# Reshaping a nanobody against a MADF domain-containing protein

The target is a MADF domain-containing protein from butterflies (Papilionoidea), possibly a single domain of it. The nanobody's site is a mostly helical surface that mixes charged and hydrophobic side chains.

Target sequence: MAKWSEDKTIKFVSEYVVHKCLWNFKNHLYKNKQARHSSYTAIKEAMDIPGLDVNAVITEIKNIRSTYSQEVKKINDSMKSGAGADSIYRPSVKWFDILHDVLRSVNLENRRRVIWYDFFLT

Starting nanobody (VHH): EVQLVESGGGVVQPGGSLRLSCVASRITVSTYSIAWYRQTPGNQRDWLATIFSTGRTIYADSVKGRFTVSRDNAKNTVYLQMNSLRPEDTALYYCRDYQENYWGQGTLVTVSS

Here is the predicted structure of the unmutated complex.
């Protein structure tokens, strides 16, 4: 499978963020396997990509979350350098803002838990 | 319950302009992201643009430079300004709320000579 276009990746992240049980540990369905599976299926159907299955959706979410965490680390590292505001690292991927908009409020309250919890739920 | 109501659709000639409105109730449009989508018959809804809680915007390549999203918090409304309209822009246009995953009913835009 060729890499997705930026627009397809933006669409994918946009579909992901509406399913709170997949990323919001405060959501009452966060640990509910049936709700999580229904959400993965909904993302698959909304993307409408031939050959995309639920396992591929789960894998892509993990990749997106990993990239997001790396971008956050780059931002944080650039702030520690003591350089001015103009030298703060800015992510180049447009979907970063989509995910950051929903995750930063949750991350600020429970940063460590959110990152690892999402990767270990099945 | 959340309601989103689109309006402003109509018939316009190629090269023309329209401004769509998405009026929200039971949510505040500045709290979470609001997005615009469009749909042609037999196809899935296509993402066009998103306005974030911060006011930042992103656009699909197909509409970048021609469409602009803006927000009026006092009217709890998100707008889609569409310029340089083309026949392929003919579609049902929807706004979508990312907090509760609600969609509006859609407003029809027809671009034809």
């Amino acid at each position: 499978m060729a890499k997705w276009s930026e627009d397809k990746t933006i669409k994918f992240v946009s579909e992901y963020v509406v399913h709170k049980c997949l990323w919001n540990f405060k959501n009452h369905l966060y640990k509910n396997k049936q709700a999580r599976h229904s959400s993965y299926t909904a993302i698959k159907e909304a993307m409408d990509i031939p050959g995309l299955d639920v396992n591929a959706v789960i894998t892509e979410i993990k990749n997106i979350r990993s990239t997001y965490s790396q971008e956050v680390k780059k931002i944080n590292d650039s702030m520690k350098s003591g350089a001015g505001a103009d030298s703060i690292y800015r992510p180049s991927v447009k979907w970063f803002d989509i995910l950051h908009d929903v995750l930063r409020s949750v991350n600020l309250e429970n940063r460590r838990r959110v990152i690892w919890y999402d990767f270990f739920l099945t | 319950e959340v309601q989103l109501v689109e309006s402003g659709g109509g018939v316009v000639q190629p090269g023309g302009s329209l401004r769509l409105s998405c009026v929200a109730s039971r949510i505040t449009v500045s709290t979470y992201s609001i997005a615009w989508y469009r749909q042609t018959p037999g196809n899935q809804r296509d993402w066009l643009a998103t306005i974030f809680s911060t006011g930042r915007t992103i656009y699909a390549d197909s509409v970048k430079g021609r469409f602009t999203v803006s927000r009026d918090n006092a009217k709890n409304t998100v707008y889609l300004q569409m310029n340089s309209l083309r026949p392929e822009d003919t579609a049902l246009y929807y706004c979508r709320d990312y907090q509760e995953n609600y969609w509006g009913q859609g407003t029809l835009v027809t671009v034809s000579s």

Numbering runs sequentially along each chain and follows no antibody scheme. The binder's CDR3 loop meets target residues from Ser14 to Lys20, CDR2 faces target Lys94, Asp97, Ile98 and Asp101, and CDR1 also reaches target Asp101.

All structures and binding outcomes here are computed estimates, and none has been measured. Each variant is built on and compared with the template, meaning the best design so far. Swaps always refer to binder residues.

## 1. What do Ser33Arg, Phe52Asn and Arg96Ile do together?

Result: Predicted affinity decreases sharply, and the starting design remains the template.

In the template, Ser33 hydrogen-bonds to target Asp101, Phe52 rests against target Asp97, Ile98 and Asp101, and Arg96 forms a salt bridge with target Glu15. The variant cannot be placed reliably, so its contacts are unknown.

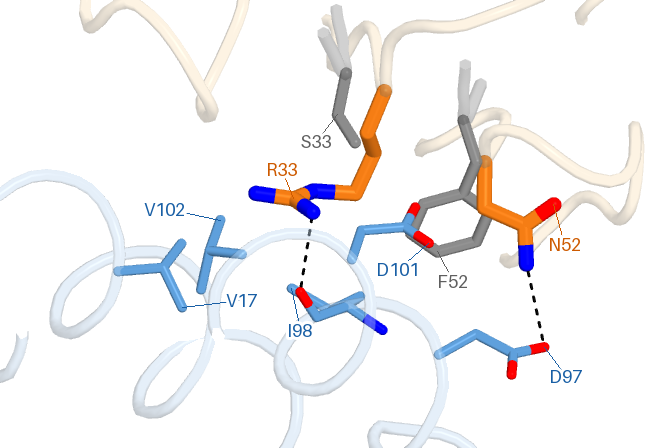
Ser33Arg and Phe52Asn, with old side chains gray, new ones orange, and target residues including Asp97, Ile98 and Asp101 blue. The close-ups each come from a single predicted structure, whose polar contacts are dashed; the text goes by what most predictions agree on, which may be fewer bonds.

## 2. How does Arg56Lys fare?

Result: Predicted affinity is essentially unchanged, so the template keeps Arg56.

Either side chain at this CDR2 position forms a salt bridge with target Asp97. Lysine also avoids arginine's closeness to the positive target Arg90, without evident benefit.

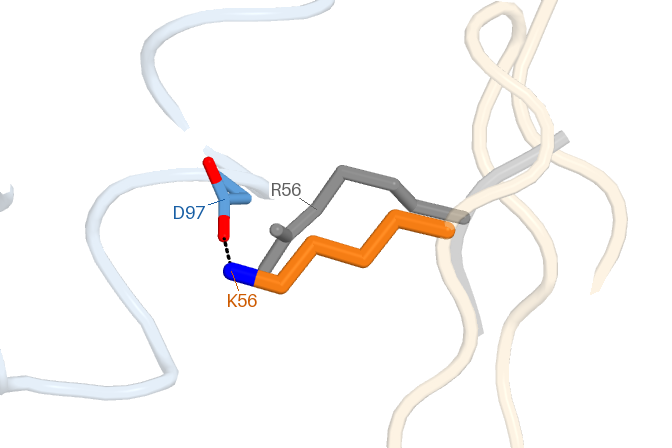
Arg56Lys beside target Asp97.

## 3. What follows from Tyr32Phe, Ser53Lys and Arg96Leu?

Result: These swaps are expected to reduce affinity and are dropped.

Position 32 loses a marginal contact with target Asp101. Lys53 turns a hydrogen bond with that aspartate into a salt bridge, but approaches the positive target Arg104. Leu96 gives up the bridge to target Glu15 and only grazes target Val18. Repulsion and lost charge pairing may both contribute.

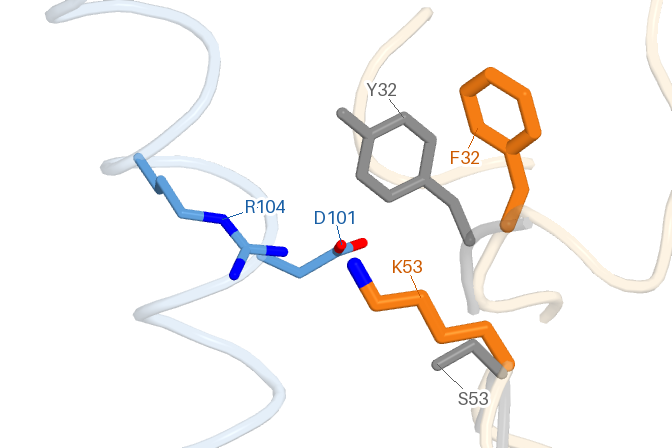
Ser53Lys and Tyr32Phe near target Asp101 and Arg104, with the old binder laid onto the new pose.

## 4. What about Phe52Ile, Arg56Asn and Tyr98Arg?

Result: Predicted affinity decreases, and the template stands.

Ile52 lacks the ring's contact with target Ile98, and Asn56 holds target Asp97 by a hydrogen bond instead of a salt bridge. These losses may outweigh the gains: Arg98 keeps tyrosine's contacts with target Ser14 and Val17 while adding target Val18 and Ile98, and Ser53 gains a backbone hydrogen bond to target Asp101.

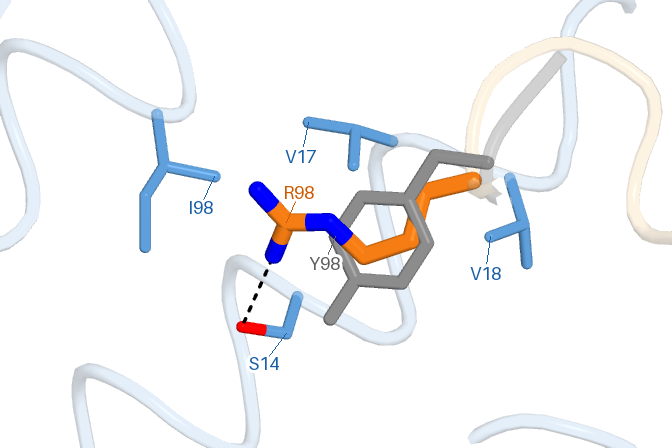
Tyr98Arg among target Ser14, Val17, Val18 and Ile98.

## 5. How do Ser53Arg, Tyr98Arg and Asn101Gly compare?

Result: Affinity is expected to fall, so none is kept.

Arg53 forms a salt bridge with target Asp101 but, like lysine, sits near target Arg104. Arg98 still hydrogen-bonds to target Ser14, while its packing shifts from target Val17 to target Ile98. Lacking a side chain, Gly101 loses most of the contact with target Val18. Repulsion and thinner packing are plausible costs.

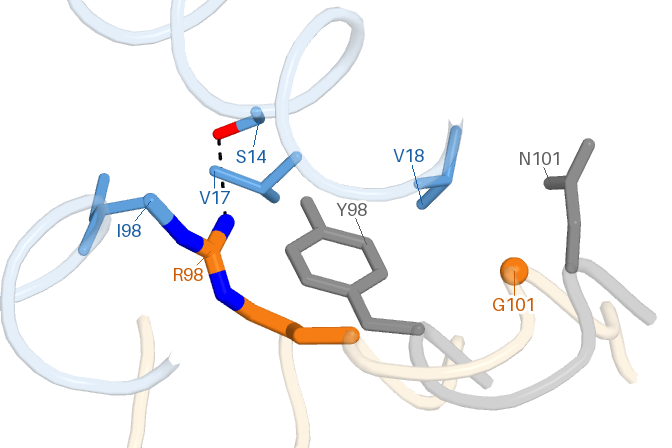
Tyr98Arg and Asn101Gly with target Ser14, Val17, Val18 and Ile98.

## 6. What happens with Phe52Arg, Ile58Glu and Tyr98Ser?

Result: A large decrease in predicted affinity rules this variant out.

No dependable binding arrangement emerges. Phe52 and Ile58 both lie against target Ile98 in the template, and charged replacements probably suit that hydrophobic side chain poorly. Ser98 may also be too small to cover target Val17.

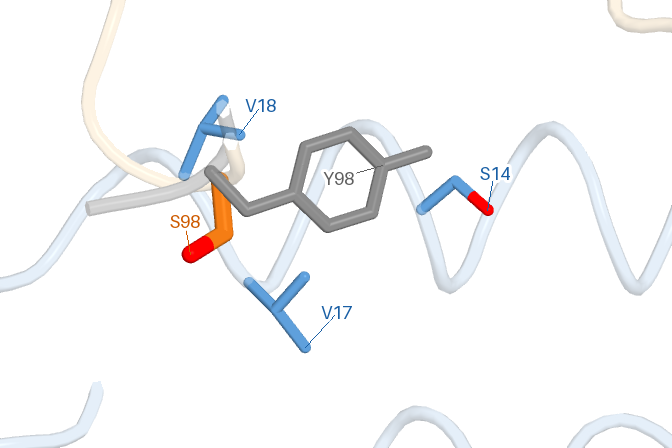
Tyr98Ser near target Ser14, Val17 and Val18, with the variant laid onto the template's pose.

## 7. What is the effect of Arg56Ile, Tyr98Leu and Asn101Tyr?

Result: The combination is expected to reduce affinity greatly and is set aside.

Ile56 cannot form arginine's salt bridge with target Asp97, and Tyr101 adds bulk where asparagine meets target Val18. Leu98 lacks the hydroxyl for bonding to target Ser14. The modelled complex is too uncertain to show which matters.

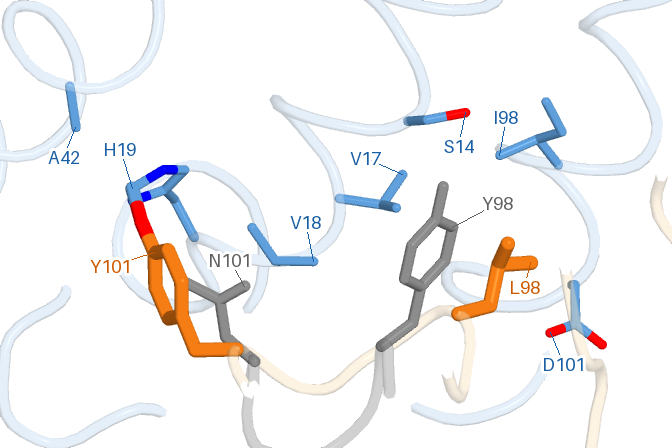
Tyr98Leu and Asn101Tyr with target residues including Ser14, Val17, Val18 and His19.

## 8. What does Ile58Leu do?

Result: Predicted affinity increases, and Leu58 enters the template.

Leucine preserves this CDR2 position's packing against target Lys94 and Ile98 and also reaches target Ile10. The side chains are equal in size but branch differently, which suggests a better fit of shape.

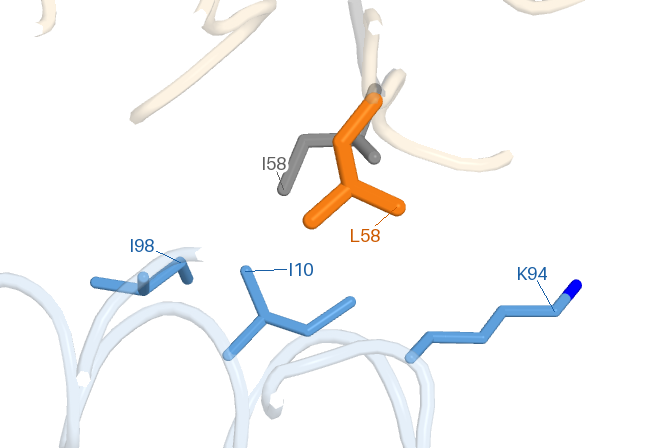
Ile58Leu among target Ile10, Lys94 and Ile98.

## 9. How do Phe52Leu, Tyr98Leu and Gln99Ser fare?

Result: Together they are expected to enhance affinity, and all are carried forward.

Leu52 retains packing against target Asp97 and Ile98. Leu98 still lies against target Ser14 and Val18, without tyrosine's hydrogen bond. Ser99 keeps the backbone hydrogen bond to target Lys20, which needs no particular side chain. Meanwhile, Leu58 loses touch with target Ile10. These contacts do not explain the gain, but Tyr98Leu, also present in variant 7, is evidently acceptable in this company.

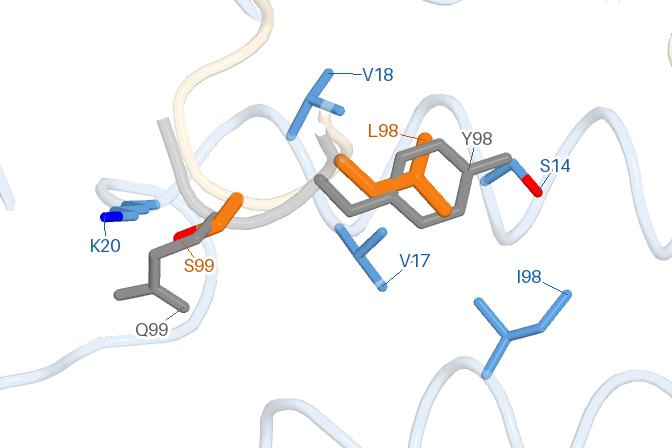
Tyr98Leu and Gln99Ser with target Ser14, Val17, Val18, Lys20 and Ile98.

## 10. What comes of Thr31Ser, Ser33Ala and Ile34Met?

Result: Predicted affinity rises, making this variant the template.

In CDR1, positions 31 and 34 have no stable target contact before or after. Ala33 gives up the hydrogen bond to target Asp101 and merely brushes it. The contacts offer no explanation, though a change in loop shape is possible.

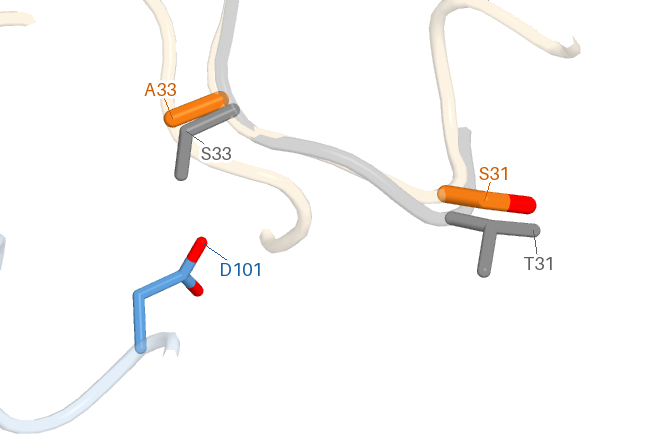
Ser33Ala and Thr31Ser with target Asp101.

## 11. What do Ser53Tyr, Arg56Glu and Glu100Tyr do?

Result: Predicted affinity drops steeply, leaving the template as it is.

Ser53 hydrogen-bonds to target Asp101 and Arg104 in the template. Tyrosine packs against these and target Leu121, but bonds only to the arginine. Glu56 pairs with target Arg90 yet puts negative charge beside target Asp97, a likely penalty. Tyr100 loses a faint contact with target Lys20.

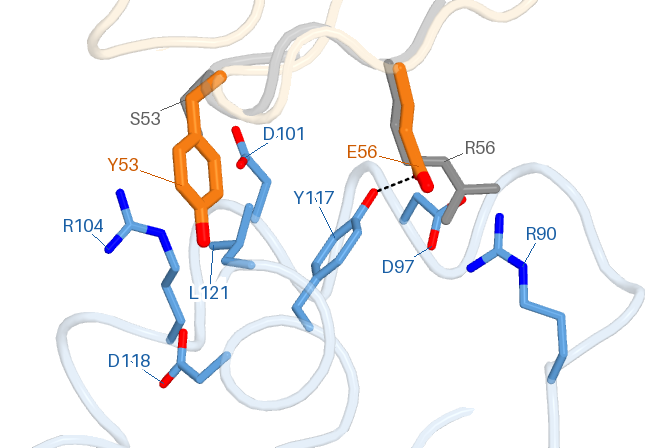
Ser53Tyr and Arg56Glu with target residues including Arg90, Asp97, Asp101, Arg104 and Leu121.

## 12. How does Thr54Asn compare?

Result: Expected affinity stays about level, and Thr54 remains.

Both side chains only skim target Asp101 and Arg104, and asparagine also grazes target Asp118. This CDR2 position appears peripheral.

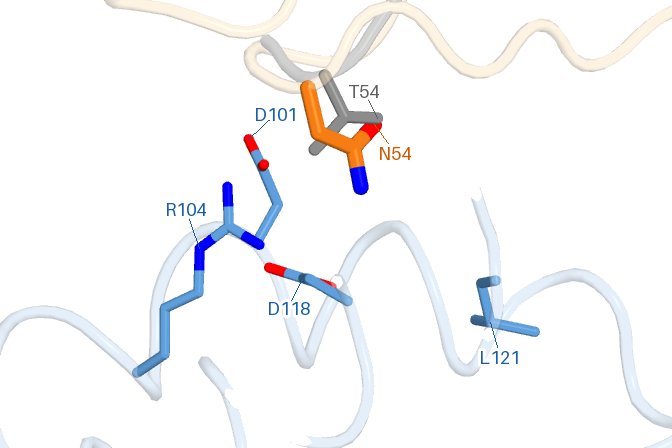
Thr54Asn near target Asp101, Arg104, Asp118 and Leu121.

## 13. What happens with Ser53Tyr, Thr54Tyr and Asn101Trp?

Result: This set is expected to reduce affinity substantially and is discarded.

Tyr53 exchanges serine's hydrogen bonds for a backbone bond to target Asp101 and a bond to target Asp118. Tyr54 bonds to target Asp97 and rests on target Leu121. Trp101 meets target His19 instead of target Val18, which Leu98 also leaves. Although Arg96 now reaches that valine and CDR1 gains backbone hydrogen bonds, the bulky rings may shift the binder into a poorer fit.

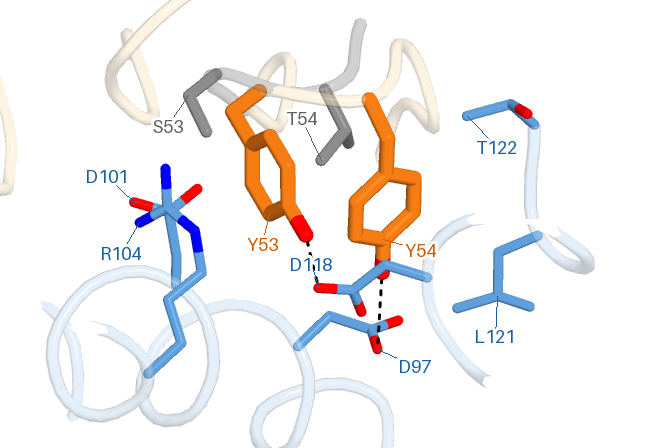
Ser53Tyr and Thr54Tyr with target residues including Asp97, Asp101, Arg104, Asp118 and Leu121.

## 14. What about Leu52Arg, Tyr59Arg and Arg96Tyr?

Result: Predicted affinity is far lower, so the template holds.

The variant has no trustworthy placement. Judging from the template, Arg52 would bring charge against target Ile98, and Tyr96 would forfeit the salt bridge with target Glu15. Tyr59 has only a glancing contact with target Asp7 to lose.

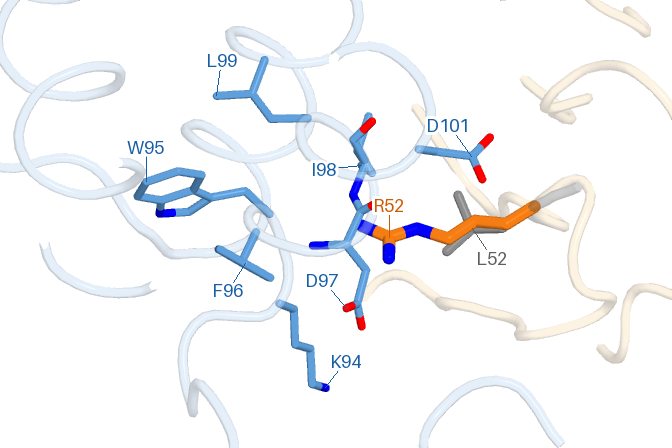
Leu52Arg near target Asp97, Ile98 and Asp101, with the variant laid onto the template's pose.

## 15. What follows from Leu58Gly, Arg96Thr and Leu98Ser?

Result: A large loss of affinity is predicted, and the swaps are dropped.

They remove the side chains that meet target Lys94 and Ile98, target Glu15, and target Val18, respectively. The variant's position is unresolved, perhaps because CDR2 and CDR3 lose support together.

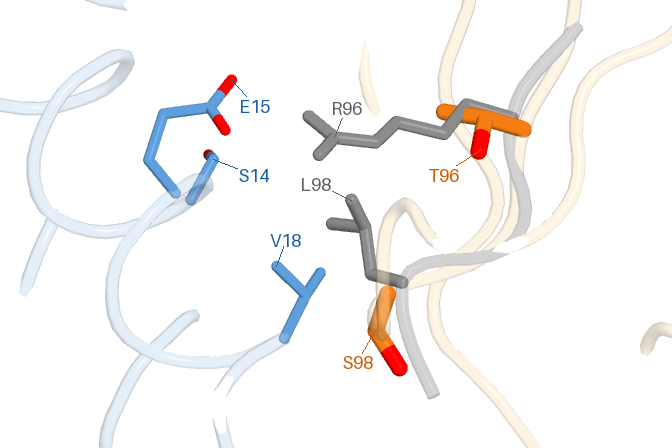
Leu98Ser and Arg96Thr near target Ser14, Glu15 and Val18, with the variant laid onto the template's pose.

## 16. What does Leu98Ala do?

Result: This swap alone is expected to reduce affinity greatly, so Leu98 stays.

Leucine packs against target Val18, whereas alanine scarcely reaches target Ser14, Val17 or Val18. A methyl group is probably too small to cover this patch.

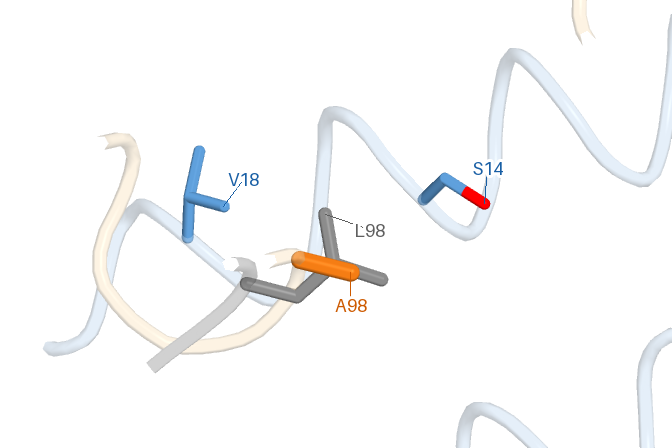
Leu98Ala beside target Ser14 and Val18.

## The resulting design

Variant 10 is the best overall, with predicted affinity far above the start and a confidently modelled interface. It carries Thr31Ser, Ser33Ala, Ile34Met, Phe52Leu, Ile58Leu, Tyr98Leu and Gln99Ser.

Final sequence: EVQLVESGGGVVQPGGSLRLSCVASRITVSSYAMAWYRQTPGNQRDWLATILSTGRTLYADSVKGRFTVSRDNAKNTVYLQMNSLRPEDTALYYCRDLSENYWGQGTLVTVSS

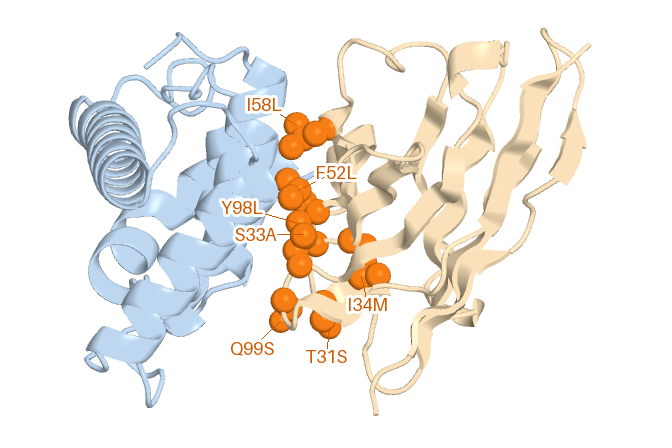
The final complex, with the target pale blue, the binder pale orange, and side chains that differ from the start as orange spheres.

## What this target wants from a binder

The predictions favor medium-sized hydrophobic side chains: leucines at binder positions 52 and 58 against target Ile98, and at binder position 98 against target Val18. Single swaps support this at 58 and 98, while the evidence at 52 comes from combinations.

Around them, the favored design has positive side chains at 56 (arginine or lysine) and 96, pairing with target Asp97 and Glu15. Small, polar Ser53 bonds to target Asp101 and Arg104, Asn101 rests on target Val18, and the backbone of Ser99 bonds to target Lys20. Framework contacts, such as binder Trp47 on target Asp7 and Ile10, remain untested.

The clearest thing to avoid is shrinking binder position 98 to alanine. Less certainly, since these swaps come in groups, the predictions disfavor charge at 52 or 58, removing the positive charge at 56 or 96, and bulky side chains at 53 or 101.